# A minibinder for the transcriptional repressor DicA

Target, DicA from Clostridium: MDIKRIIANNIYILRTKHDLTQQEFADKLSVKFTRGHISRIELANHIPSAEFIKAVSDAFNVSADWIMGTTGKEIPESSDTPIVTNVTTREVDLLLSFRALSNEVQHRILDLIQSILKSTS

Starting binder: RDRDRDRDRDRGRDREEKRRLIRRIFRGFLRLLEYLALERGKEGVRLFEDLSEEEQEELVELFLDLSEEELEHLEQFAENSVAVARDLRRRYRR

This is the structural model for those sequences.
């Protein structure tokens, strides 16, 4: 529903589908963007510019409409699940922010949870 | 040898600001865990406030090496965790 979250999810899907880090993704764009800029977009903390959307569209051969989720018959809307997918916007935000953490940070969080739950006194 | 001048804007926070941010992040995430335990009628789960000063310092140390961007991601994760926890509580309160 929110344009920032739609773009964040689609950029994440596109980047991981090509097996790219955020830095490598940024490096493929014809216009220079920092890794931090990609990160803010993937967190839905920034609405990307038209320049960014065009650069991604050009680099990965996807339509700007697909990036923004506005439609297109080639949109995987006919995919496996309804657009709603039984997840709330807040659950999407949680997933996006967790995915943005590095594997190392994810493991440290899990270790902390285990340590706290295992603490028996 | 490279210069860190390109990174000065990304490293706008000093060490004390990072420590405060990490404490806030940790507190938010543990609030989710504490909240879920309370929703299940469990007696006070010893989470954030049960950590010794030594444990809190160790946690802060684990996150001091993170970049500003990683810290922003972690802060967002903590905030989102609290938001989801509130949604879950609303479902159980009847």
């Amino acid at each position: 529903m929110d344009i920032k979250r739609i773009i964040a999810n689609n950029i994440y899907i596109l980047r991981t589908k090509h097996d790219l880090t955020q830095q490598e993704f940024a490096d493929k764009l014809s216009v220079k963007f920092t890794r931090g800029h990609i990160s803010r977009i993937e967190l839905a903390n920034h609405i990307p510019s038209a320049e960014f959307i065009k650069a991604v569209s050009d680099a990965f051969n996807v339509s700007a409409d697909w990036i923004m989720g506005t439609t297109g018959k080639e949109i995987p809307e006919s995919s496996d699940t309804p657009i709603v997918t039984n997840v709330t916007t807040r659950e999407v935000d949680l997933l996006l922010s967790f995915r943005a953490l590095s594997n190392e940070v994810q493991h440290r969080i899990l270790d902390l949870i285990q340590s706290i739950l295992k603490s028996t006194s | 040898r490279d210069r860190d001048r390109d990174r000065d804007r990304d490293r706008g926070r000093d060490r004390e600001e990072k420590r405060r941010l990490i404490r806030r992040i940790f507190r938010g995430f543990l609030r989710l865990l504490e909240y879920l335990a309370l929703e299940r009628g469990k007696e006070g789960v010893r989470l954030f406030e049960d950590l010794s000063e030594e444990e809190q310092e160790e946690l802060v140390e684990l996150f001091l090496d993170l970049s500003e961007e990683e810290l922003e991601h972690l802060e967002q994760f903590a905030e989102n965790s609290v938001a989801v926890a509130r949604d879950l509580r609303r479902r159980y309160r009847r």

All structures and binding outcomes here are computed predictions, not measurements.

## Around the target's R108 to T120

Q: Should a candidate with the binder substitutions R1S and L62M bind worse than the starting design?

A: No, it is predicted to bind better, and it becomes the incumbent, the best design so far, on which later candidates build. In the binder's second helix, L62 only grazes target R108. M62 packs against both R108 and L112 of the target and makes a backbone hydrogen bond to R108. Loop position 1 has no stable contact either way, so methionine's flexible reach is the likelier cause, though it is not tested alone.

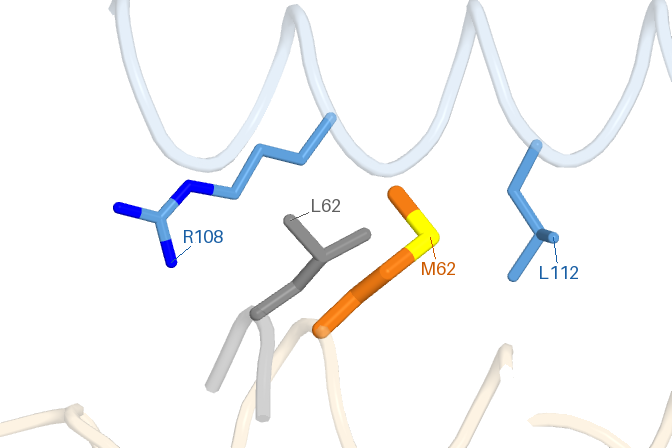
L62M beside target R108 and L112, with the old side chain gray, the new one orange and target residues blue. Each close-up shows one of several predicted models, with close polar atoms joined by dashes; the description keeps to bonds found in a majority of the models.

Q: Does a candidate with L59F and F63Q bind better or worse than the incumbent?

A: Worse; predicted binding drops, and the incumbent stays. In the second helix, L59 rests on target L112, and F63 on target R108 and I109. The candidate cannot be placed reliably, so its contacts are unknown. Crowding at 59 or the loss of a hydrophobic ring at 63 could be responsible.

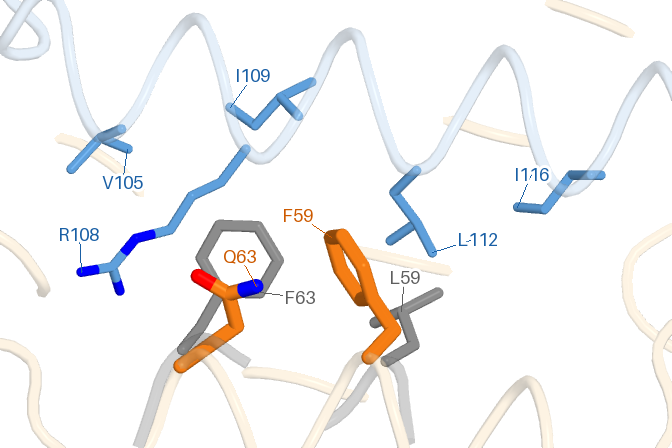
L59F and F63Q laid onto the incumbent's pose, near target V105, R108, I109, L112 and I116.

Q: Is the K42I candidate going to bind worse?

A: No, better by prediction, and K42I is carried forward. The loop residue K42 has no lasting contact with the target, whereas I42 lies against target T120. A branched hydrophobic side chain may settle beside threonine's methyl group more readily than a mobile, charged lysine.

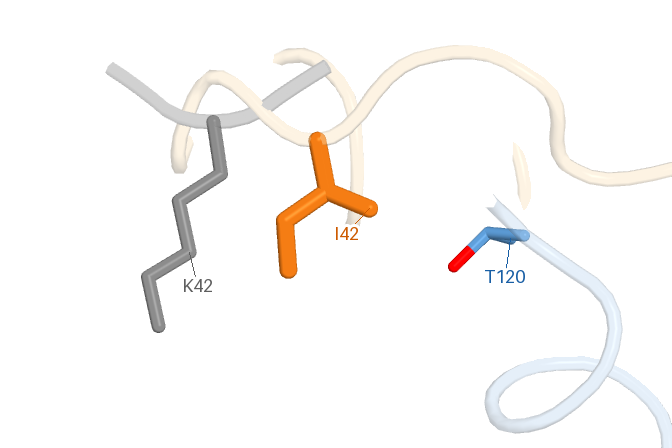
K42I beside target T120.

## The binder's helices and connecting loops

Q: Does E75D strengthen the binder's hold?

A: No, predicted binding stays roughly where it was, and the substitution is not kept. Position 75, in the third helix, makes no stable target contact with either acid, so shortening it probably matters little.

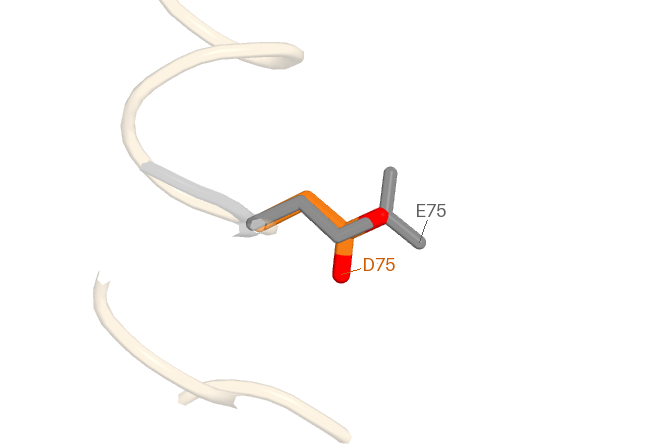
E75D with the old binder laid onto the new pose and no target residue close enough to draw.

Q: Should we expect L59Q with L66I to bind worse than the incumbent?

A: Yes, it is predicted to be worse, and neither is kept. Q59 still lies against target L112 and adds a hydrogen bond to target S115. Loop residue L66 packs against target V105, but I66 only skims V105 and R108. Elsewhere, binder L51 replaces L33 on target I116, binder E70 meets target V105, and binder V45 leaves target T120. The new hydrogen bond apparently fails to make up for disturbed hydrophobic packing.

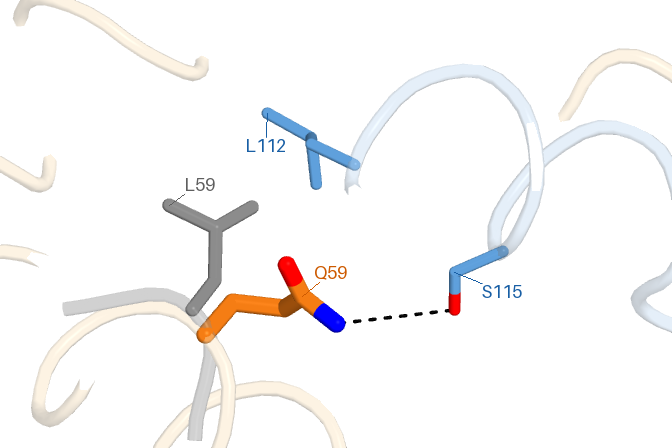
L59Q near target L112 and S115, with the old binder laid onto the new pose.

Q: Is binding better or worse with L74Y and A83D?

A: Far worse in the prediction, so the incumbent stands. Both sit in the third helix. Y74 keeps leucine's contact with target L101 and also reaches I109, while D83, like alanine, packs against target R90. These contacts do not explain the drop.

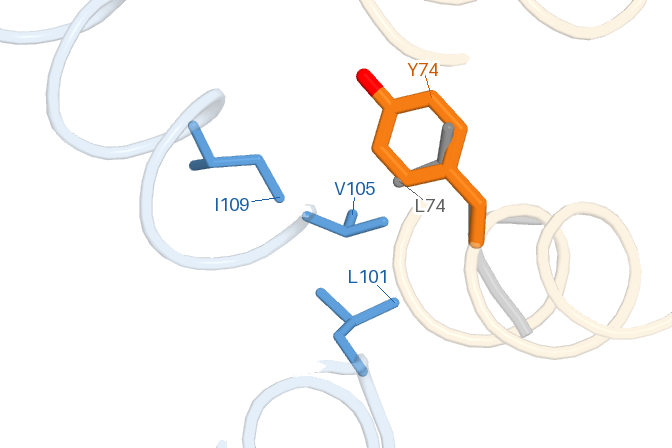
L74Y near target L101, V105 and I109, overlaid in the new pose.

Q: Is a candidate with D65F and R91E going to bind worse?

A: Yes, it is expected to bind much worse and is set aside. Loop residue D65 forms a salt bridge with target R108, which phenylalanine cannot make. Binder R91, in the third helix, brushes target E91, so reversing its charge could bring two acids together. Either might hurt, but the candidate has no reliable pose to check.

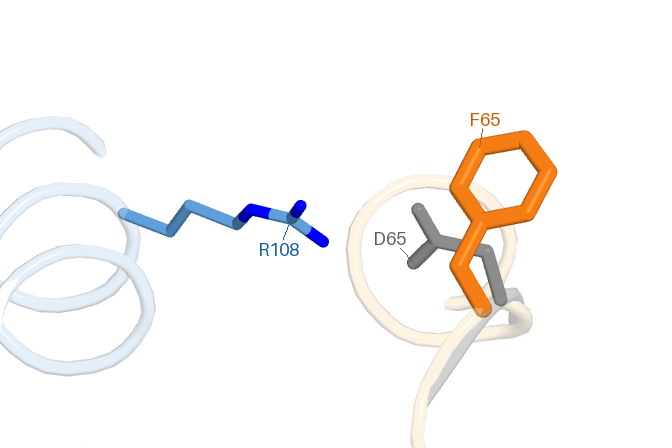
D65F laid onto the incumbent's pose beside target R108.

## Around the target's R90 to L101 and I116

Q: Do V45M and F77V tighten the binder's grip?

A: No, modelled binding gets much weaker, and both are dropped. F77, in the third helix, spans target L94, S97, F98 and I109. The smaller valine loses L94 and I109 while picking up L101. Loop position 45 shifts from target T120 to L117. Binder F26 gains target I109, but binder L33 and L66 lose target I116 and V105, respectively. Losing the ring is a plausible cause, although V45M may contribute.

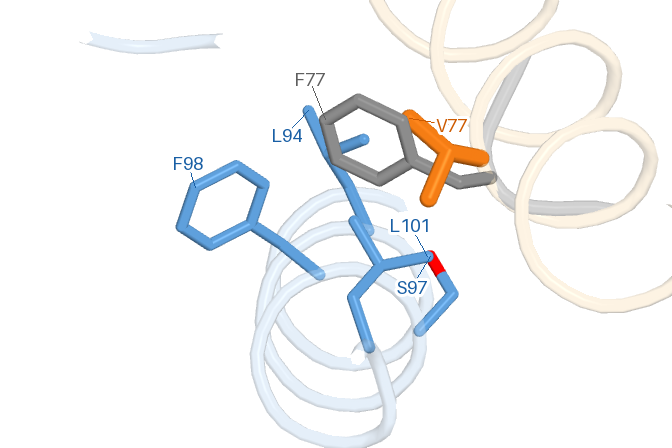
F77V among target L94, S97, F98 and L101, overlaid in the new pose.

Q: Should F77L alone bind worse than the incumbent?

A: Yes, it is predicted to be worse, so F77 stays. Leucine keeps target L94, S97 and F98 but misses I109, and binder L66 again leaves target V105. Being hydrophobic seems insufficient here: both smaller replacements suggest that the site prefers phenylalanine's size and reach.

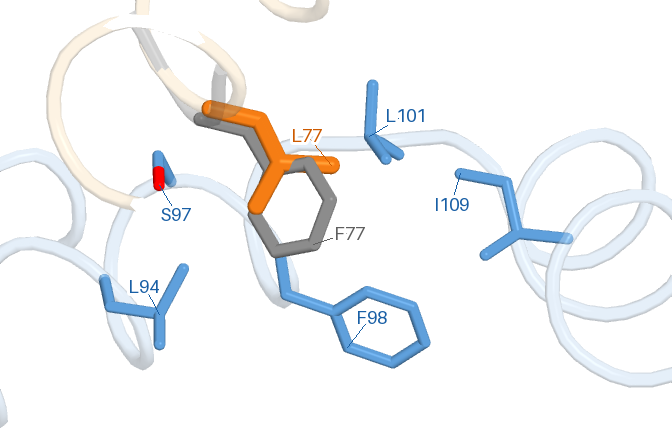
F77L among target L94, S97, F98, L101 and I109, overlaid in the new pose.

Q: Would a candidate with L30I and L51T bind better or worse?

A: Worse; predicted binding falls sharply, and neither is kept. In the first helix, I30 packs against target I116 as L30 does, and loop position 51 has no stable contact before or after. Binder V45 loses target T120, but that hardly explains so large a fall.

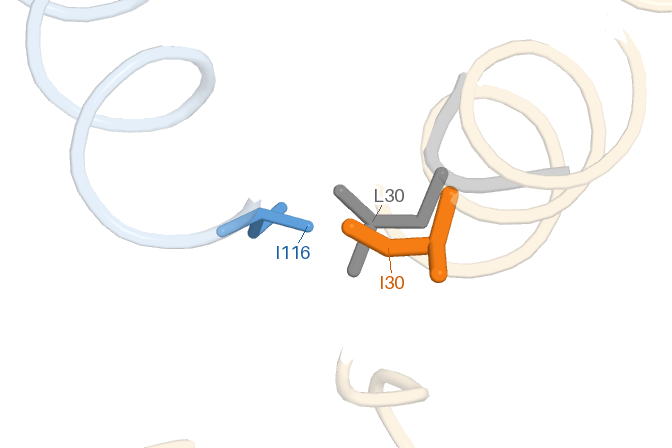
L30I beside target I116, overlaid in the new pose.

Q: Is N80I going to make binding worse?

A: Yes, far worse by prediction, so N80 stays. From the third helix, N80 hydrogen-bonds to target S97 and the backbone of target D93, while packing against D93 and L94. Isoleucine keeps the packing, but its side chain can make neither bond, and binder V84 also loses target E91. The amide's hydrogen bonds probably anchor this stretch of helix.

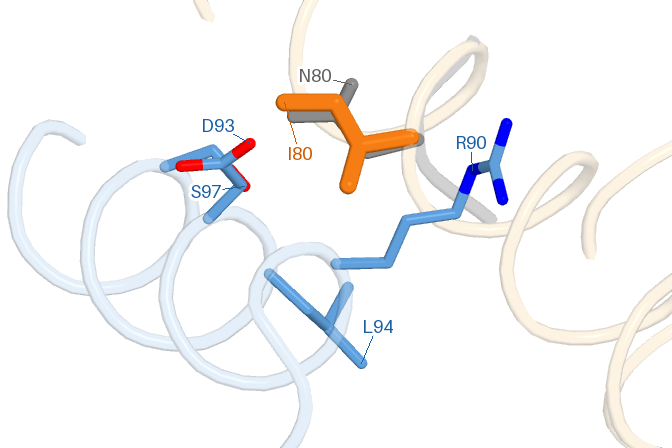
N80I near target R90, D93, L94 and S97, overlaid in the new pose.

Q: Do L30F and D87G strengthen the hold on the target?

A: No, computed binding becomes much weaker, and the incumbent remains. F30 keeps the contact with target I116. In the third helix, D87 packs against target R90 and forms a salt bridge with it, and glycine does neither. Glycine also tends to destabilize helices, but the effects of the two substitutions cannot be separated.

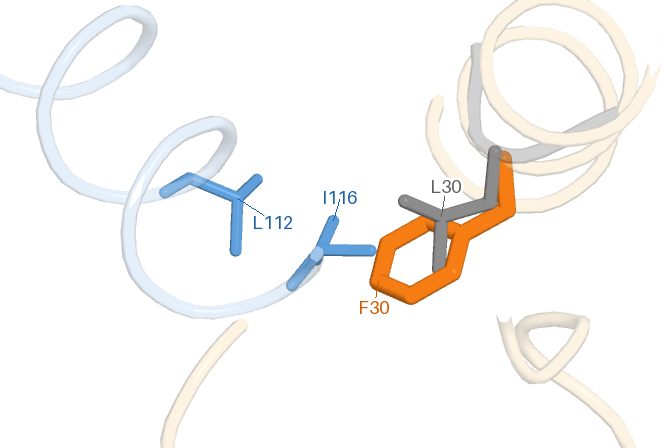
L30F near target L112 and I116, overlaid in the new pose.

Q: Should the N80Y candidate bind worse than the incumbent?

A: Yes, it is predicted to be far worse and is discarded. Tyrosine lies against target D93, L94 and S97 but makes neither of asparagine's hydrogen bonds. Binder H73 also loses its bond to the backbone of target A100, and binder A83 leaves target R90. As with isoleucine, packing seems a poor replacement for a small, well-placed polar group.

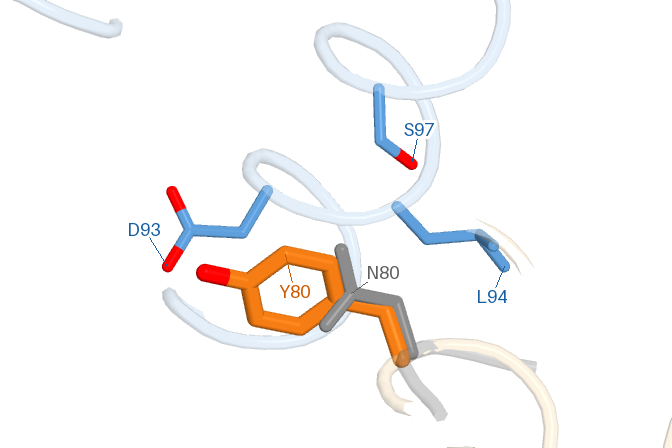
N80Y beside target D93, L94 and S97.

## The binder's first helix and the start of its third

Q: Does the E70L candidate bind better or worse?

A: Worse; predicted binding drops, and E70 stays. This third-helix glutamate only grazes target S102 and V105. Leucine packs against target L101 and S102, and binder F63 gains target V105. The added contacts leave the decline unexplained.

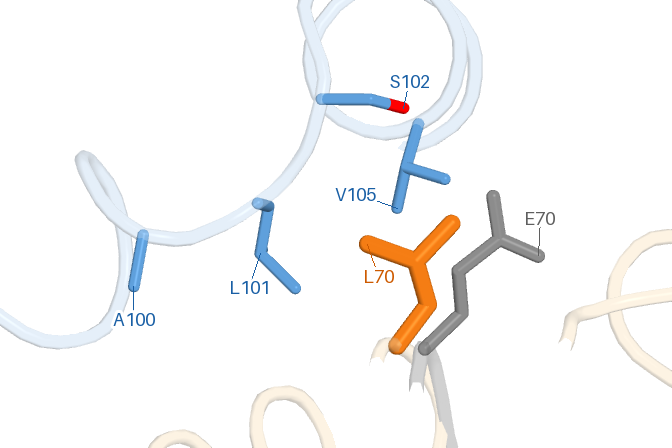
E70L near target A100, L101, S102 and V105.

Q: Is a candidate with R20E and F29I going to bind worse?

A: No, it is expected to bind better and becomes the incumbent. Both positions lie in the first helix, and 20 has no stable target contact with either charge. F29 rests on target I109 and I113, whereas I29 makes no lasting contact. Meanwhile, binder F26 gains target I109 and binder L32 gains target L94. Removing the ring may let these neighbors settle in, although the charge reversal could also contribute.

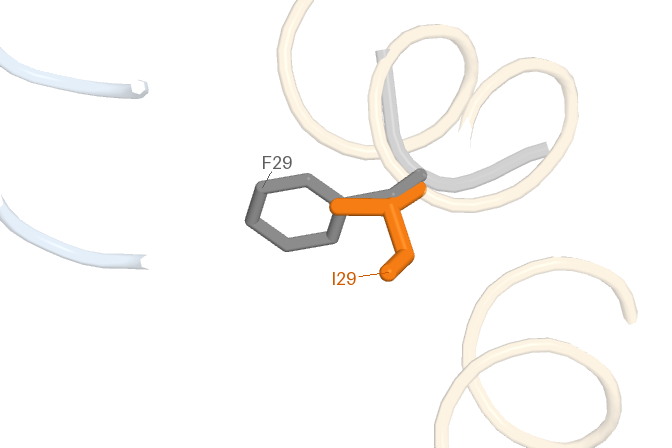
F29I overlaid in the new pose, with no target residue close enough to draw.

Q: Does E69D strengthen binding?

A: No, modelled binding stays about level, and E69 is retained. In the third helix, E69 packs against target R35 and forms a salt bridge with it. The shorter aspartate loses the packing but keeps the bridge, which suggests that charge matters more than length here.

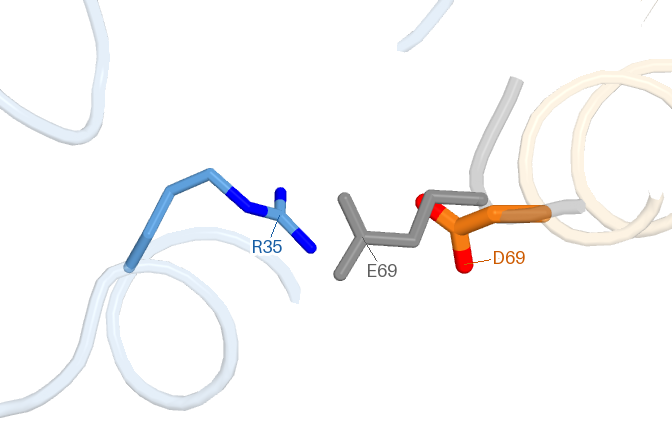
E69D beside target R35.

Q: Should R9A bind worse than the incumbent?

A: No, it is predicted to bind about equally, and it is not adopted. Neither arginine nor alanine at this first-helix position has a stable target contact, which fits the lack of effect.

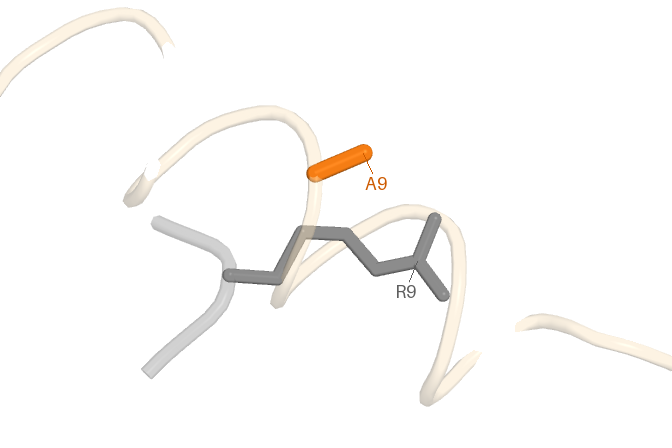
R9A, with no target residue close enough to draw.

## The whole interface

The best design carries R1S, R20E, F29I, K42I and L62M. It is predicted to bind far better than the starting design, with moderate confidence in the modelled interface.

Final binder: SDRDRDRDRDRGRDREEKRELIRRIFRGILRLLEYLALERGIEGVRLFEDLSEEEQEELVEMFLDLSEEELEHLEQFAENSVAVARDLRRRYRR

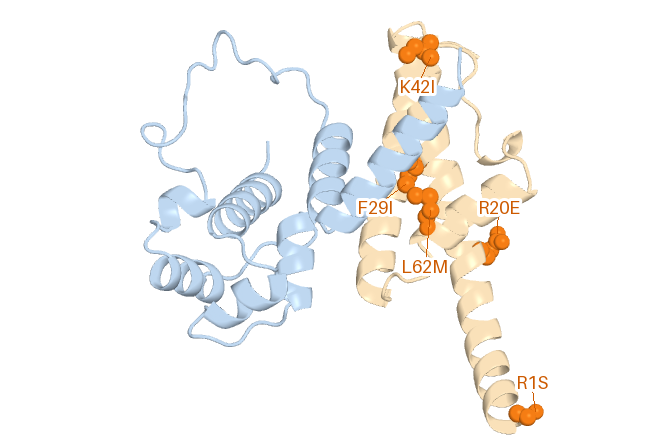
The final complex, with the target pale blue, the binder pale orange and side chains that differ from the start as orange spheres.

The predictions favor a third helix that combines hydrophobic bulk with precise polar contacts. Binder position 77 suits a large aromatic residue spanning target L94, F98, L101 and I109. Position 80 suits asparagine, bonded to target D93 and S97, while binder H73 bonds to target S39 and A100. Acids at binder positions 65, 69 and 87 pair with target R108, R35 and R90, respectively, and either acid serves at 69.

Along the target's V105 to T120, the favored surface is mostly hydrophobic, supplied by binder F26, L30, L33, V45, L59, F63 and L66, with M62 bonded to target R108. Isoleucine is favored over lysine at binder position 42, although its contact with target T120 does not persist in the final model.

The predictions argue against shrinking binder F77, replacing N80 with a bulky or nonpolar residue, or putting leucine at 70. Less directly, because these substitutions come in pairs, they discourage removing the acids at 65 and 87, making 59 or 63 polar, changing L30, or combining L74Y with A83D. Extra contacts alone are no guide to better predicted binding.